User: The target is the bacterial UPF0235 protein BJP36_29955: MKRRVQVKPNSKHQKIEDSDDGTLKVHLKSPPVDGKANQELIELLAQRFKVPKSRIQIKSGLSSRNKLIEINTNA

The starting nanobody is: EVQLVESGGGLVQPGGSLTLSCAASGFTFSRTMMAWYRQAPGKKRELVAFIRSAGNTAYMDSVKGRFTISRDNAKNSVYLQMNSLRAEDTAVYYCAALVATRIEPSWGQGTLVTVSS

Predicted starting complex, target first:
Amino acid sequence: MKRRVQVKPNSKHQKIEDSDDGTLKVHLKSPPVDGKANQELIELLAQRFKVPKSRIQIKSGLSSRNKLIEINTNA
Amino acid sequence: EVQLVESGGGLVQPGGSLTLSCAASGFTFSRTMMAWYRQAPGKKRELVAFIRSAGNTAYMDSVKGRFTISRDNAKNSVYLQMNSLRAEDTAVYYCAALVATRIEPSWGQGTLVTVSS
Repeated sequence: MKRRVQVKPNSKHQKIEDSDDGTLKVHLKSPPVDGKANQELIELLAQRFKVPKSRIQIKSGLSSRNKLIEINTNA
Repeated sequence: EVQLVESGGGLVQPGGSLTLSCAASGFTFSRTMMAWYRQAPGKKRELVAFIRSAGNTAYMDSVKGRFTISRDNAKNSVYLQMNSLRAEDTAVYYCAALVATRIEPSWGQGTLVTVSS
């Protein structure tokens, strides 16, 4: 299952918003450096969707605020 | 307070069909992503399907083509149509609300679906 995600780093609070165009807006506390925001994103999405972190993959946009995320359902 | 009440579970034969319903209250339903999860005995709760506020849907691979999630914003309700049921679909099914200000889902009580000959 794939989702488009827009990351907003350096936020005061973690938040997830469902946009009308199907994009998830994800507010992260981490700075957008050295994979810290990506690690927090994976942890937050695992909590949100109640799946193990290993099922959350960033398929594109590793260094971009606009990401494509895959949630692997075949475990 | 978020309240989710599932109904429509029961005993059904393999190959049969069943429709689950979830009545929601205590939040802005029309702006909230909704989902169905299930938990089989001895297993962890797993995502089945979700539906965005705009009506877009997604399904886990194991149910794709057999299950259909839908919503009726006028009735504050979400539905799961289950077709071609198999024994492995036996589980307690949970309605979930993915409220924008919370990370964790809000859960209903669950409704039992048993697929057996």

Where do they meet?

Expert: The binder's CDR3 loop lies against target Gln14 to Ile16 and the helix bearing Leu44, Gln47, Arg48 and Phe49. CDR2 faces target Met1 and Arg3, while framework residues cover target Lys50. Numbering is sequential along each chain. All structures and outcomes here are computed predictions, not laboratory measurements.

User: Is p.Leu98His likely to make the binder stickier?

Expert: No, likely less sticky. In CDR3, Leu98 rests on target Arg48 and Phe49. Histidine yields no reliable placement, perhaps because this patch prefers a nonpolar partner.

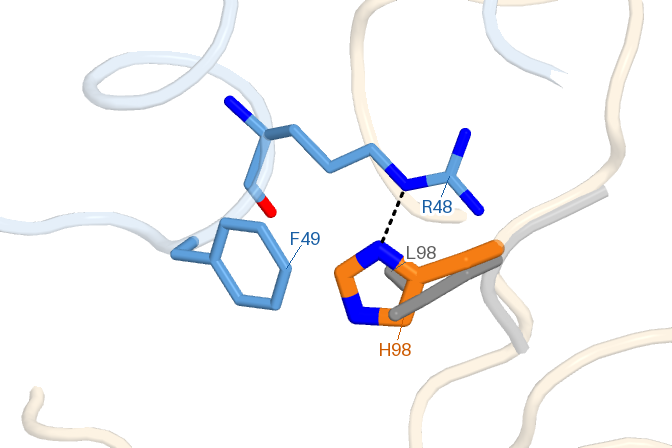
The p.Leu98His edit, with the old side chain gray, the new one orange, and target Arg48 and Phe49 blue. Only one of the repeated predictions is pictured each time, with dashes for its possible hydrogen bonds; the discussion ignores those that don't recur across predictions.

User: Does the p.Glu104Leu mutant hold on more tightly?

Expert: Seemingly not; its predicted grip loosens. CDR3's Glu104 forms a salt bridge with target Lys50. Leucine cannot, and its placement is uncertain.

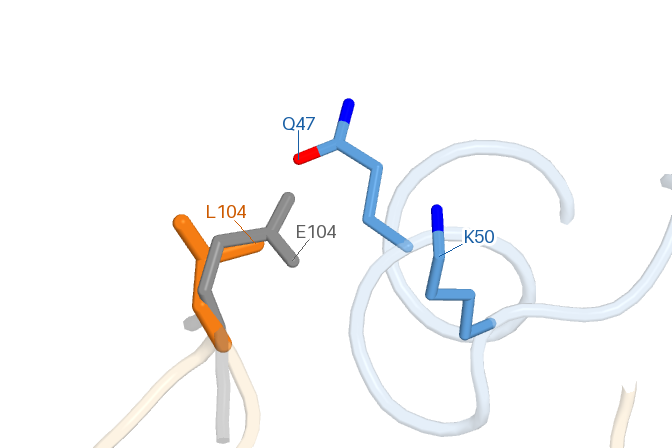
The p.Glu104Leu edit beside target Gln47 and Lys50.

User: With p.Arg52Thr alone, would binding remain the same?

Expert: Yes, it is predicted to stay similar. CDR2's Arg52 hydrogen-bonds to target Gly22's backbone but sits near the likewise positive target Arg3. Threonine only grazes target Arg3 and Asp18, while binder Ser53 gains hydrogen bonds to that aspartate. Gains and losses may cancel.

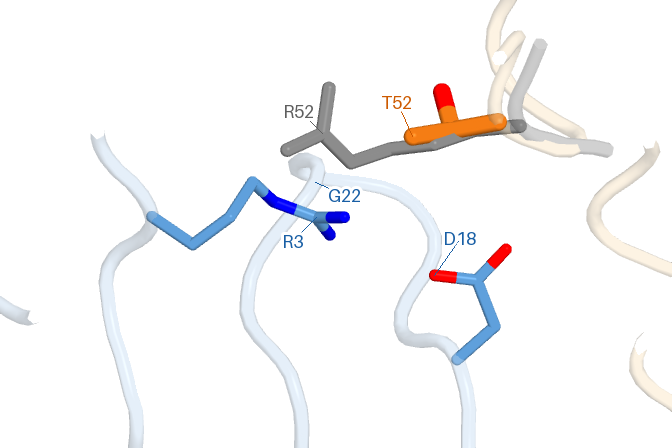
The p.Arg52Thr edit with target Arg3, Asp18 and Gly22.

User: Is p.Tyr59Thr going to bind worse?

Expert: No, it is predicted to bind better, becoming the best design so far. This CDR2 tyrosine has no stable target contact and threonine merely brushes target Thr73, so contacts leave the gain unexplained.

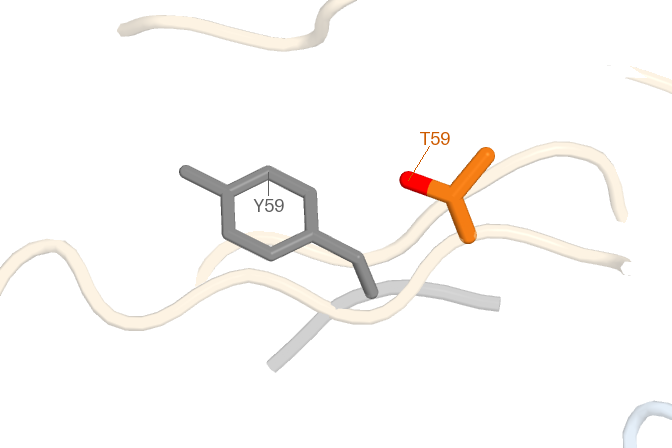
The p.Tyr59Thr edit, with no target residue near enough to draw.

User: Building on that, is p.Ile103Pro likely to be stickier?

Expert: No, likely far less sticky. CDR3's Ile103 nestles among target Lys15, Ile16, Leu44 and Gln47. Proline gives no dependable pose; it may fill that space poorly and strain the loop.

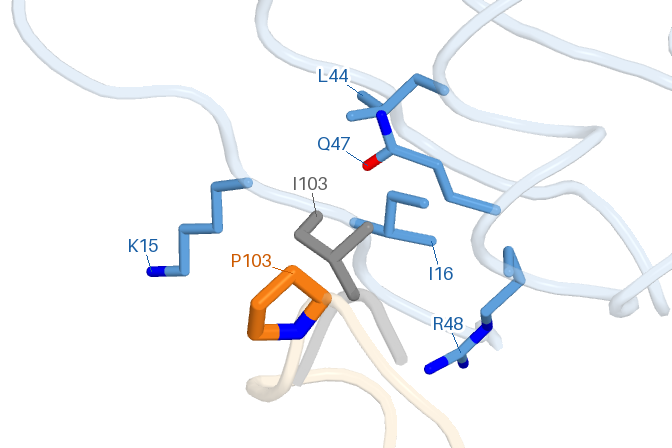
The p.Ile103Pro mutant overlaid on the earlier pose, near target Ile16 and Leu44.

User: Does p.Ile103Gln hold on more tightly?

Expert: No, its modelled grip loosens greatly, with no convincing pose. A polar amide probably replaces isoleucine badly against hydrophobic target Ile16 and Leu44.

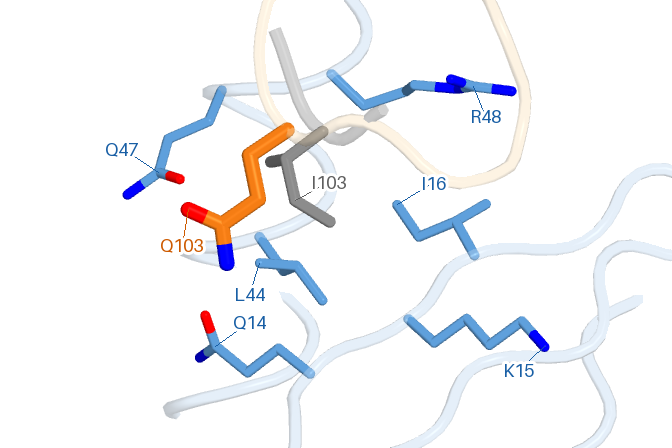
The p.Ile103Gln mutant overlaid on the earlier pose, near target Ile16 and Leu44.

User: With binder Thr59 in place, would p.Arg52Thr leave binding the same?

Expert: Yes, roughly, by prediction. Threonine again skims target Arg3 and Asp18. Relief from charge repulsion may just offset losing the bond to target Gly22.

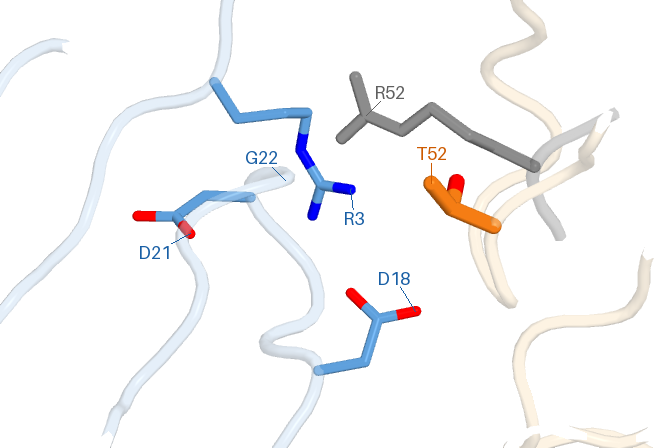
The p.Arg52Thr edit near target Arg3, Asp18 and Gly22.

User: Will p.Pro105Tyr bind worse?

Expert: Yes, far worse in the prediction. Binder Pro105 leans on target Arg48, and tyrosine cannot be placed confidently. Proline's rigid ring may hold CDR3 in shape.

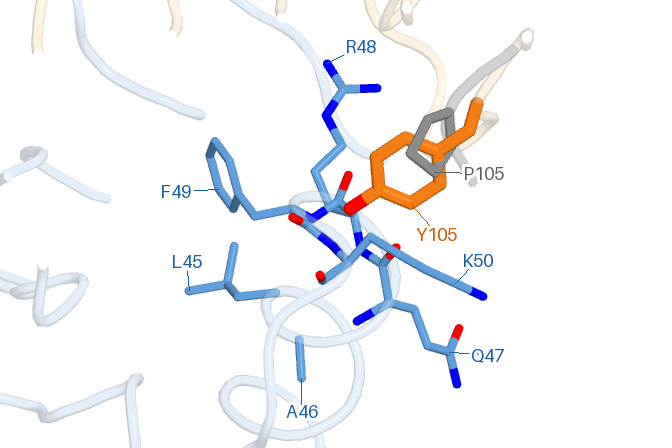
The p.Pro105Tyr mutant overlaid on the earlier pose, beside target Arg48 and Lys50.

User: Is p.Ala100Trp likely to add stickiness?

Expert: No, a large loss is expected. CDR3's Ala100 lightly touches target Ile16, Glu17, Asp18 and Arg48. Tryptophan leaves the pose unresolved and is plausibly too bulky.

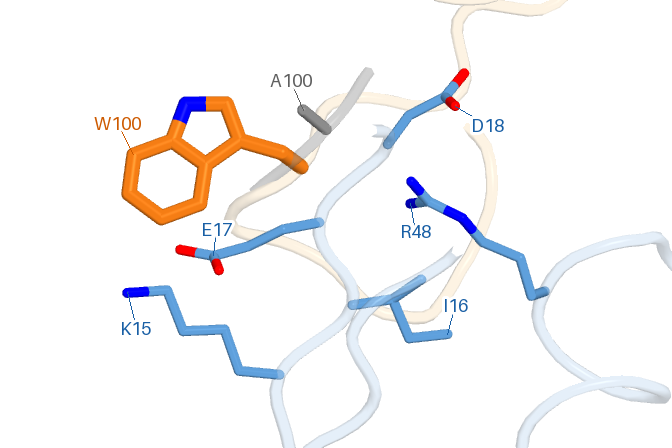
The p.Ala100Trp edit among target Ile16, Glu17, Asp18 and Arg48.

User: Does p.Arg52Asp grip more tightly?

Expert: Seemingly yes, by prediction, and it is carried forward. Aspartate replaces the repulsion from target Arg3 with a salt bridge, and binder Phe50 gains contact with target Ile71. Since neutral threonine changes little, the opposite charge probably matters.

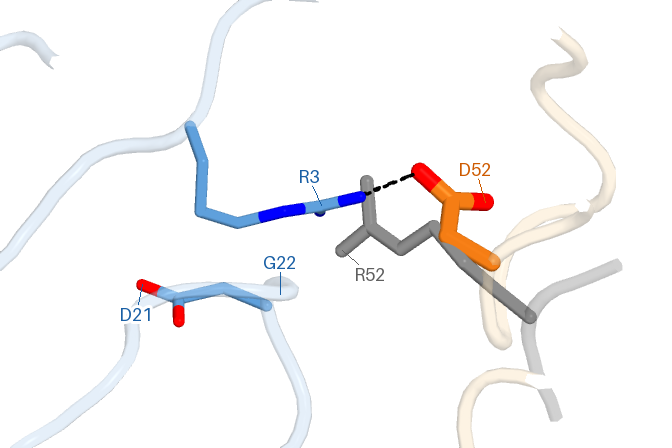
The p.Arg52Asp edit with target Arg3, Asp21 and Gly22.

User: If p.Ala100Ser were the only further change, would binding stay the same?

Expert: No, predicted binding increases, making this the best design so far. Alanine by now rests against target Asp18, whereas serine just grazes target Ile16, Asp18 and Arg48. A small hydroxyl may suit these polar surroundings, but the contacts show no clear cause.

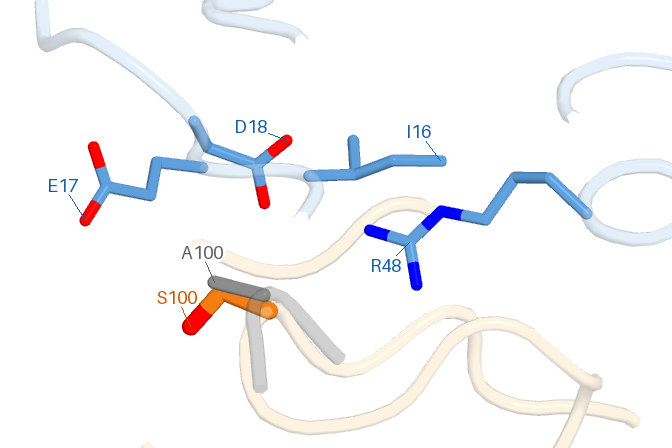
The p.Ala100Ser edit among target Ile16, Asp18 and Arg48.

User: Is p.Leu98Gln going to bind worse?

Expert: Yes, computed binding is far worse. Glutamine adds a hydrogen bond to target Arg48's backbone but loses leucine's contact with target Phe49. Binder Asp52 also loses its salt bridge, and binder Val99 its backbone bond. As with histidine, polarity seems a poor substitute for hydrophobic packing.

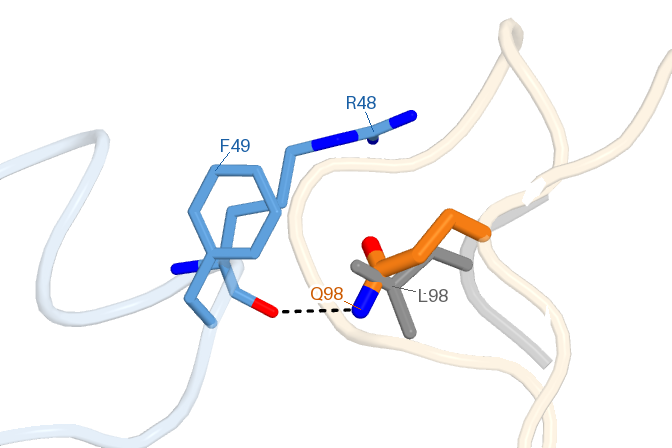
The p.Leu98Gln edit beside target Arg48 and Phe49.

User: Should p.Arg102Trp make the binder stickier?

Expert: No, likely far less sticky. Either residue bonds to target Arg48 through the CDR3 backbone, but with tryptophan the binder shifts position. The local contact does not explain why.

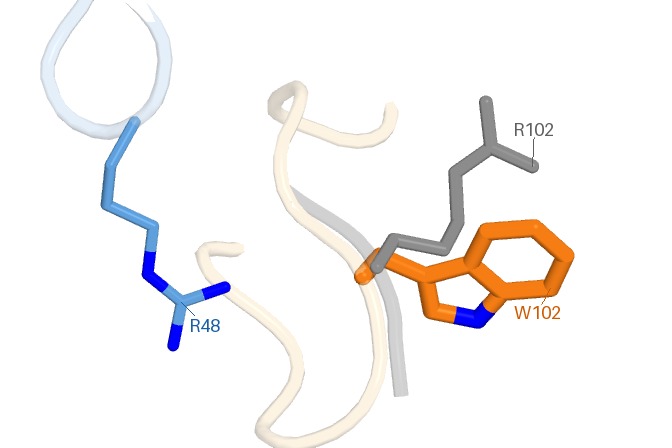
The p.Arg102Trp edit beside target Arg48.

User: Does p.Pro105Asp hold on more firmly?

Expert: No, its predicted hold is much weaker. Proline's contact with target Arg48 gives way to an uncertain pose. Positive target residues nearby do not rescue aspartate, again suggesting that loop shape matters.

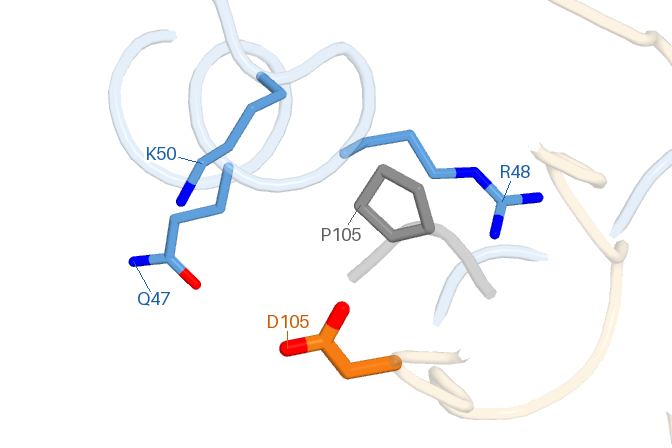
The p.Pro105Asp mutant overlaid on the earlier pose, near target Arg48 and Lys50.

User: Would p.Ile103Pro leave binding unchanged in the current design?

Expert: No, modelled binding falls sharply here too. Isoleucine fits against target Lys15, Ile16 and Leu44, while proline again finds no trustworthy placement.

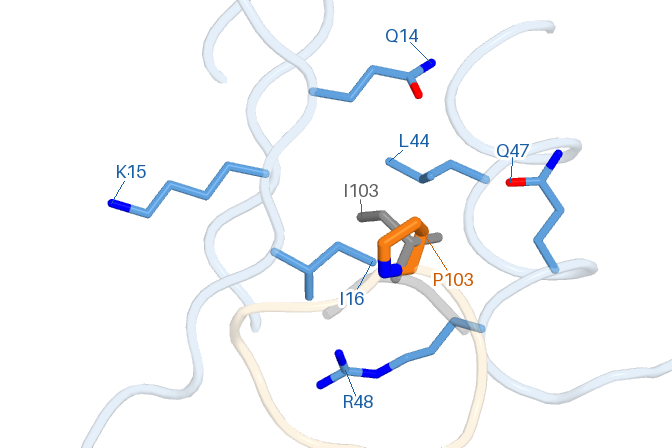
The p.Ile103Pro edit among target Lys15, Ile16 and Leu44.

User: Will p.Glu104Gly bind worse?

Expert: No, about equally in the prediction, and glutamate stays. It now only brushes target Gln47 and Lys50, so there may be little to lose. Glycine skims target Gln47 and Arg48, and binder Pro105 trades target Arg48 for Lys50.

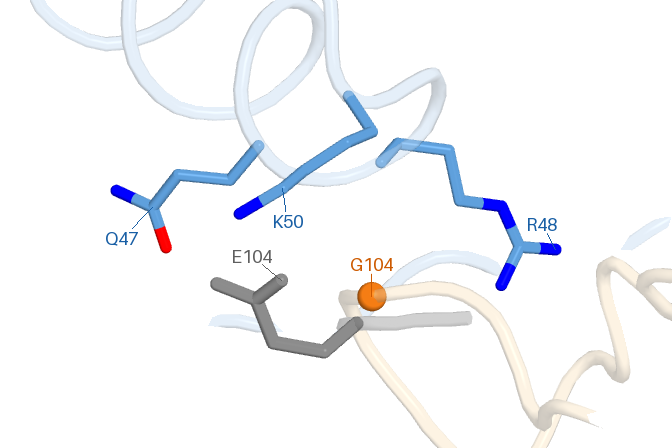
The p.Glu104Gly edit with target Gln47, Arg48 and Lys50.

User: Is p.Ile103Trp likely to be stickier?

Expert: No, likely much less sticky, with no settled pose. Tryptophan is hydrophobic but probably too large for isoleucine's niche by target Ile16 and Leu44.

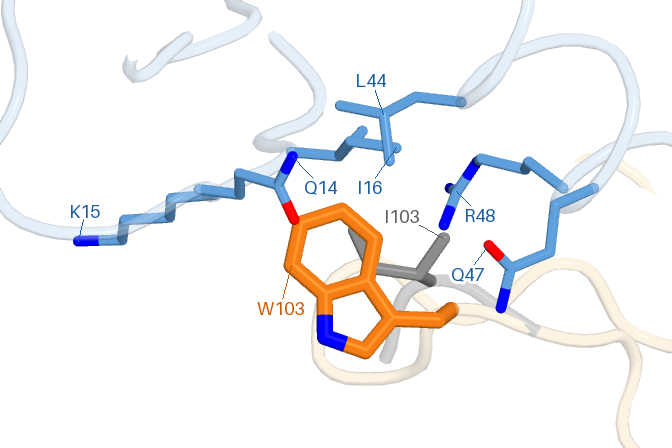
The p.Ile103Trp edit among target Lys15, Ile16 and Leu44.

User: Does p.Val99Lys tighten the hold?

Expert: Seemingly not; the predicted hold loosens. This CDR3 position keeps its backbone bond to target Arg48, and binder Ser100 gains contact with target Glu17, so contacts do not account for the decline.

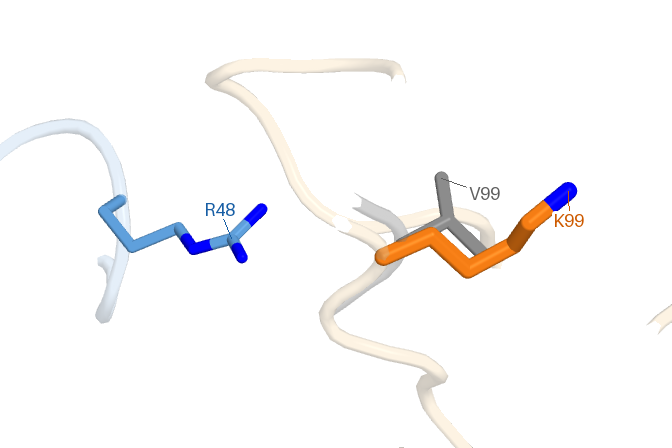
The p.Val99Lys edit beside target Arg48.

User: Would binding remain the same with p.Glu104His?

Expert: No, predicted binding rises greatly, and the edit is kept. Histidine settles against target Gln47, which glutamate only brushes. Binder Ser100 and Thr101 gain hydrogen bonds to the backbones of target Asp18 and Ile16, respectively, and binder Ile103 reaches target Gln14. The ring may help seat the whole loop, an advantage not seen with leucine or glycine.

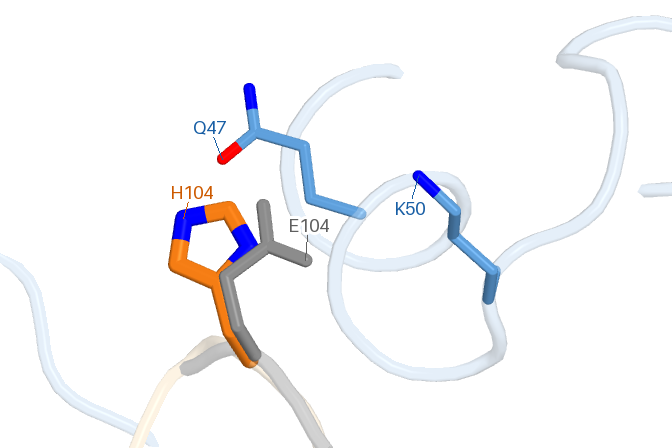
The p.Glu104His edit beside target Gln47 and Lys50.

User: Which design is best overall?

Expert: The one carrying p.Arg52Asp, p.Tyr59Thr, p.Ala100Ser and p.Glu104His. It has a confidently modelled interface and is predicted to bind far better than the start.

Its sequence is: EVQLVESGGGLVQPGGSLTLSCAASGFTFSRTMMAWYRQAPGKKRELVAFIDSAGNTATMDSVKGRFTISRDNAKNSVYLQMNSLRAEDTAVYYCAALVSTRIHPSWGQGTLVTVSS

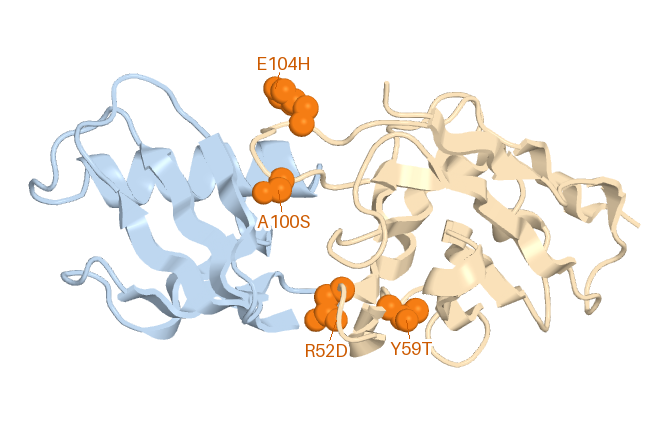
The whole complex, with the target pale blue, the binder pale orange and side chains differing from the start as orange spheres.

User: What does this target want from a binder?

Expert: The predictions favor a CDR3 whose backbone bonds to target Arg48 at binder positions 98, 99 and 102. They favor medium-sized hydrophobic anchors: Leu98 on target Phe49, and Ile103 against target Ile16 and Leu44. The loop does best with small Ser100, rigid Pro105, and His104 against target Gln47, retaining Val99 and Arg102.

Elsewhere on the binder, they favor negative Asp52 opposite target Arg3 and, for unclear reasons, Thr59. Framework Tyr37 and Trp107 cover target Lys50, though no mutant tests them.

They disfavor polar replacements at 98 or 103, proline at 103, tryptophan at 100, 102 or 103, lysine at 99, leucine at 104, and tyrosine or aspartate at 105.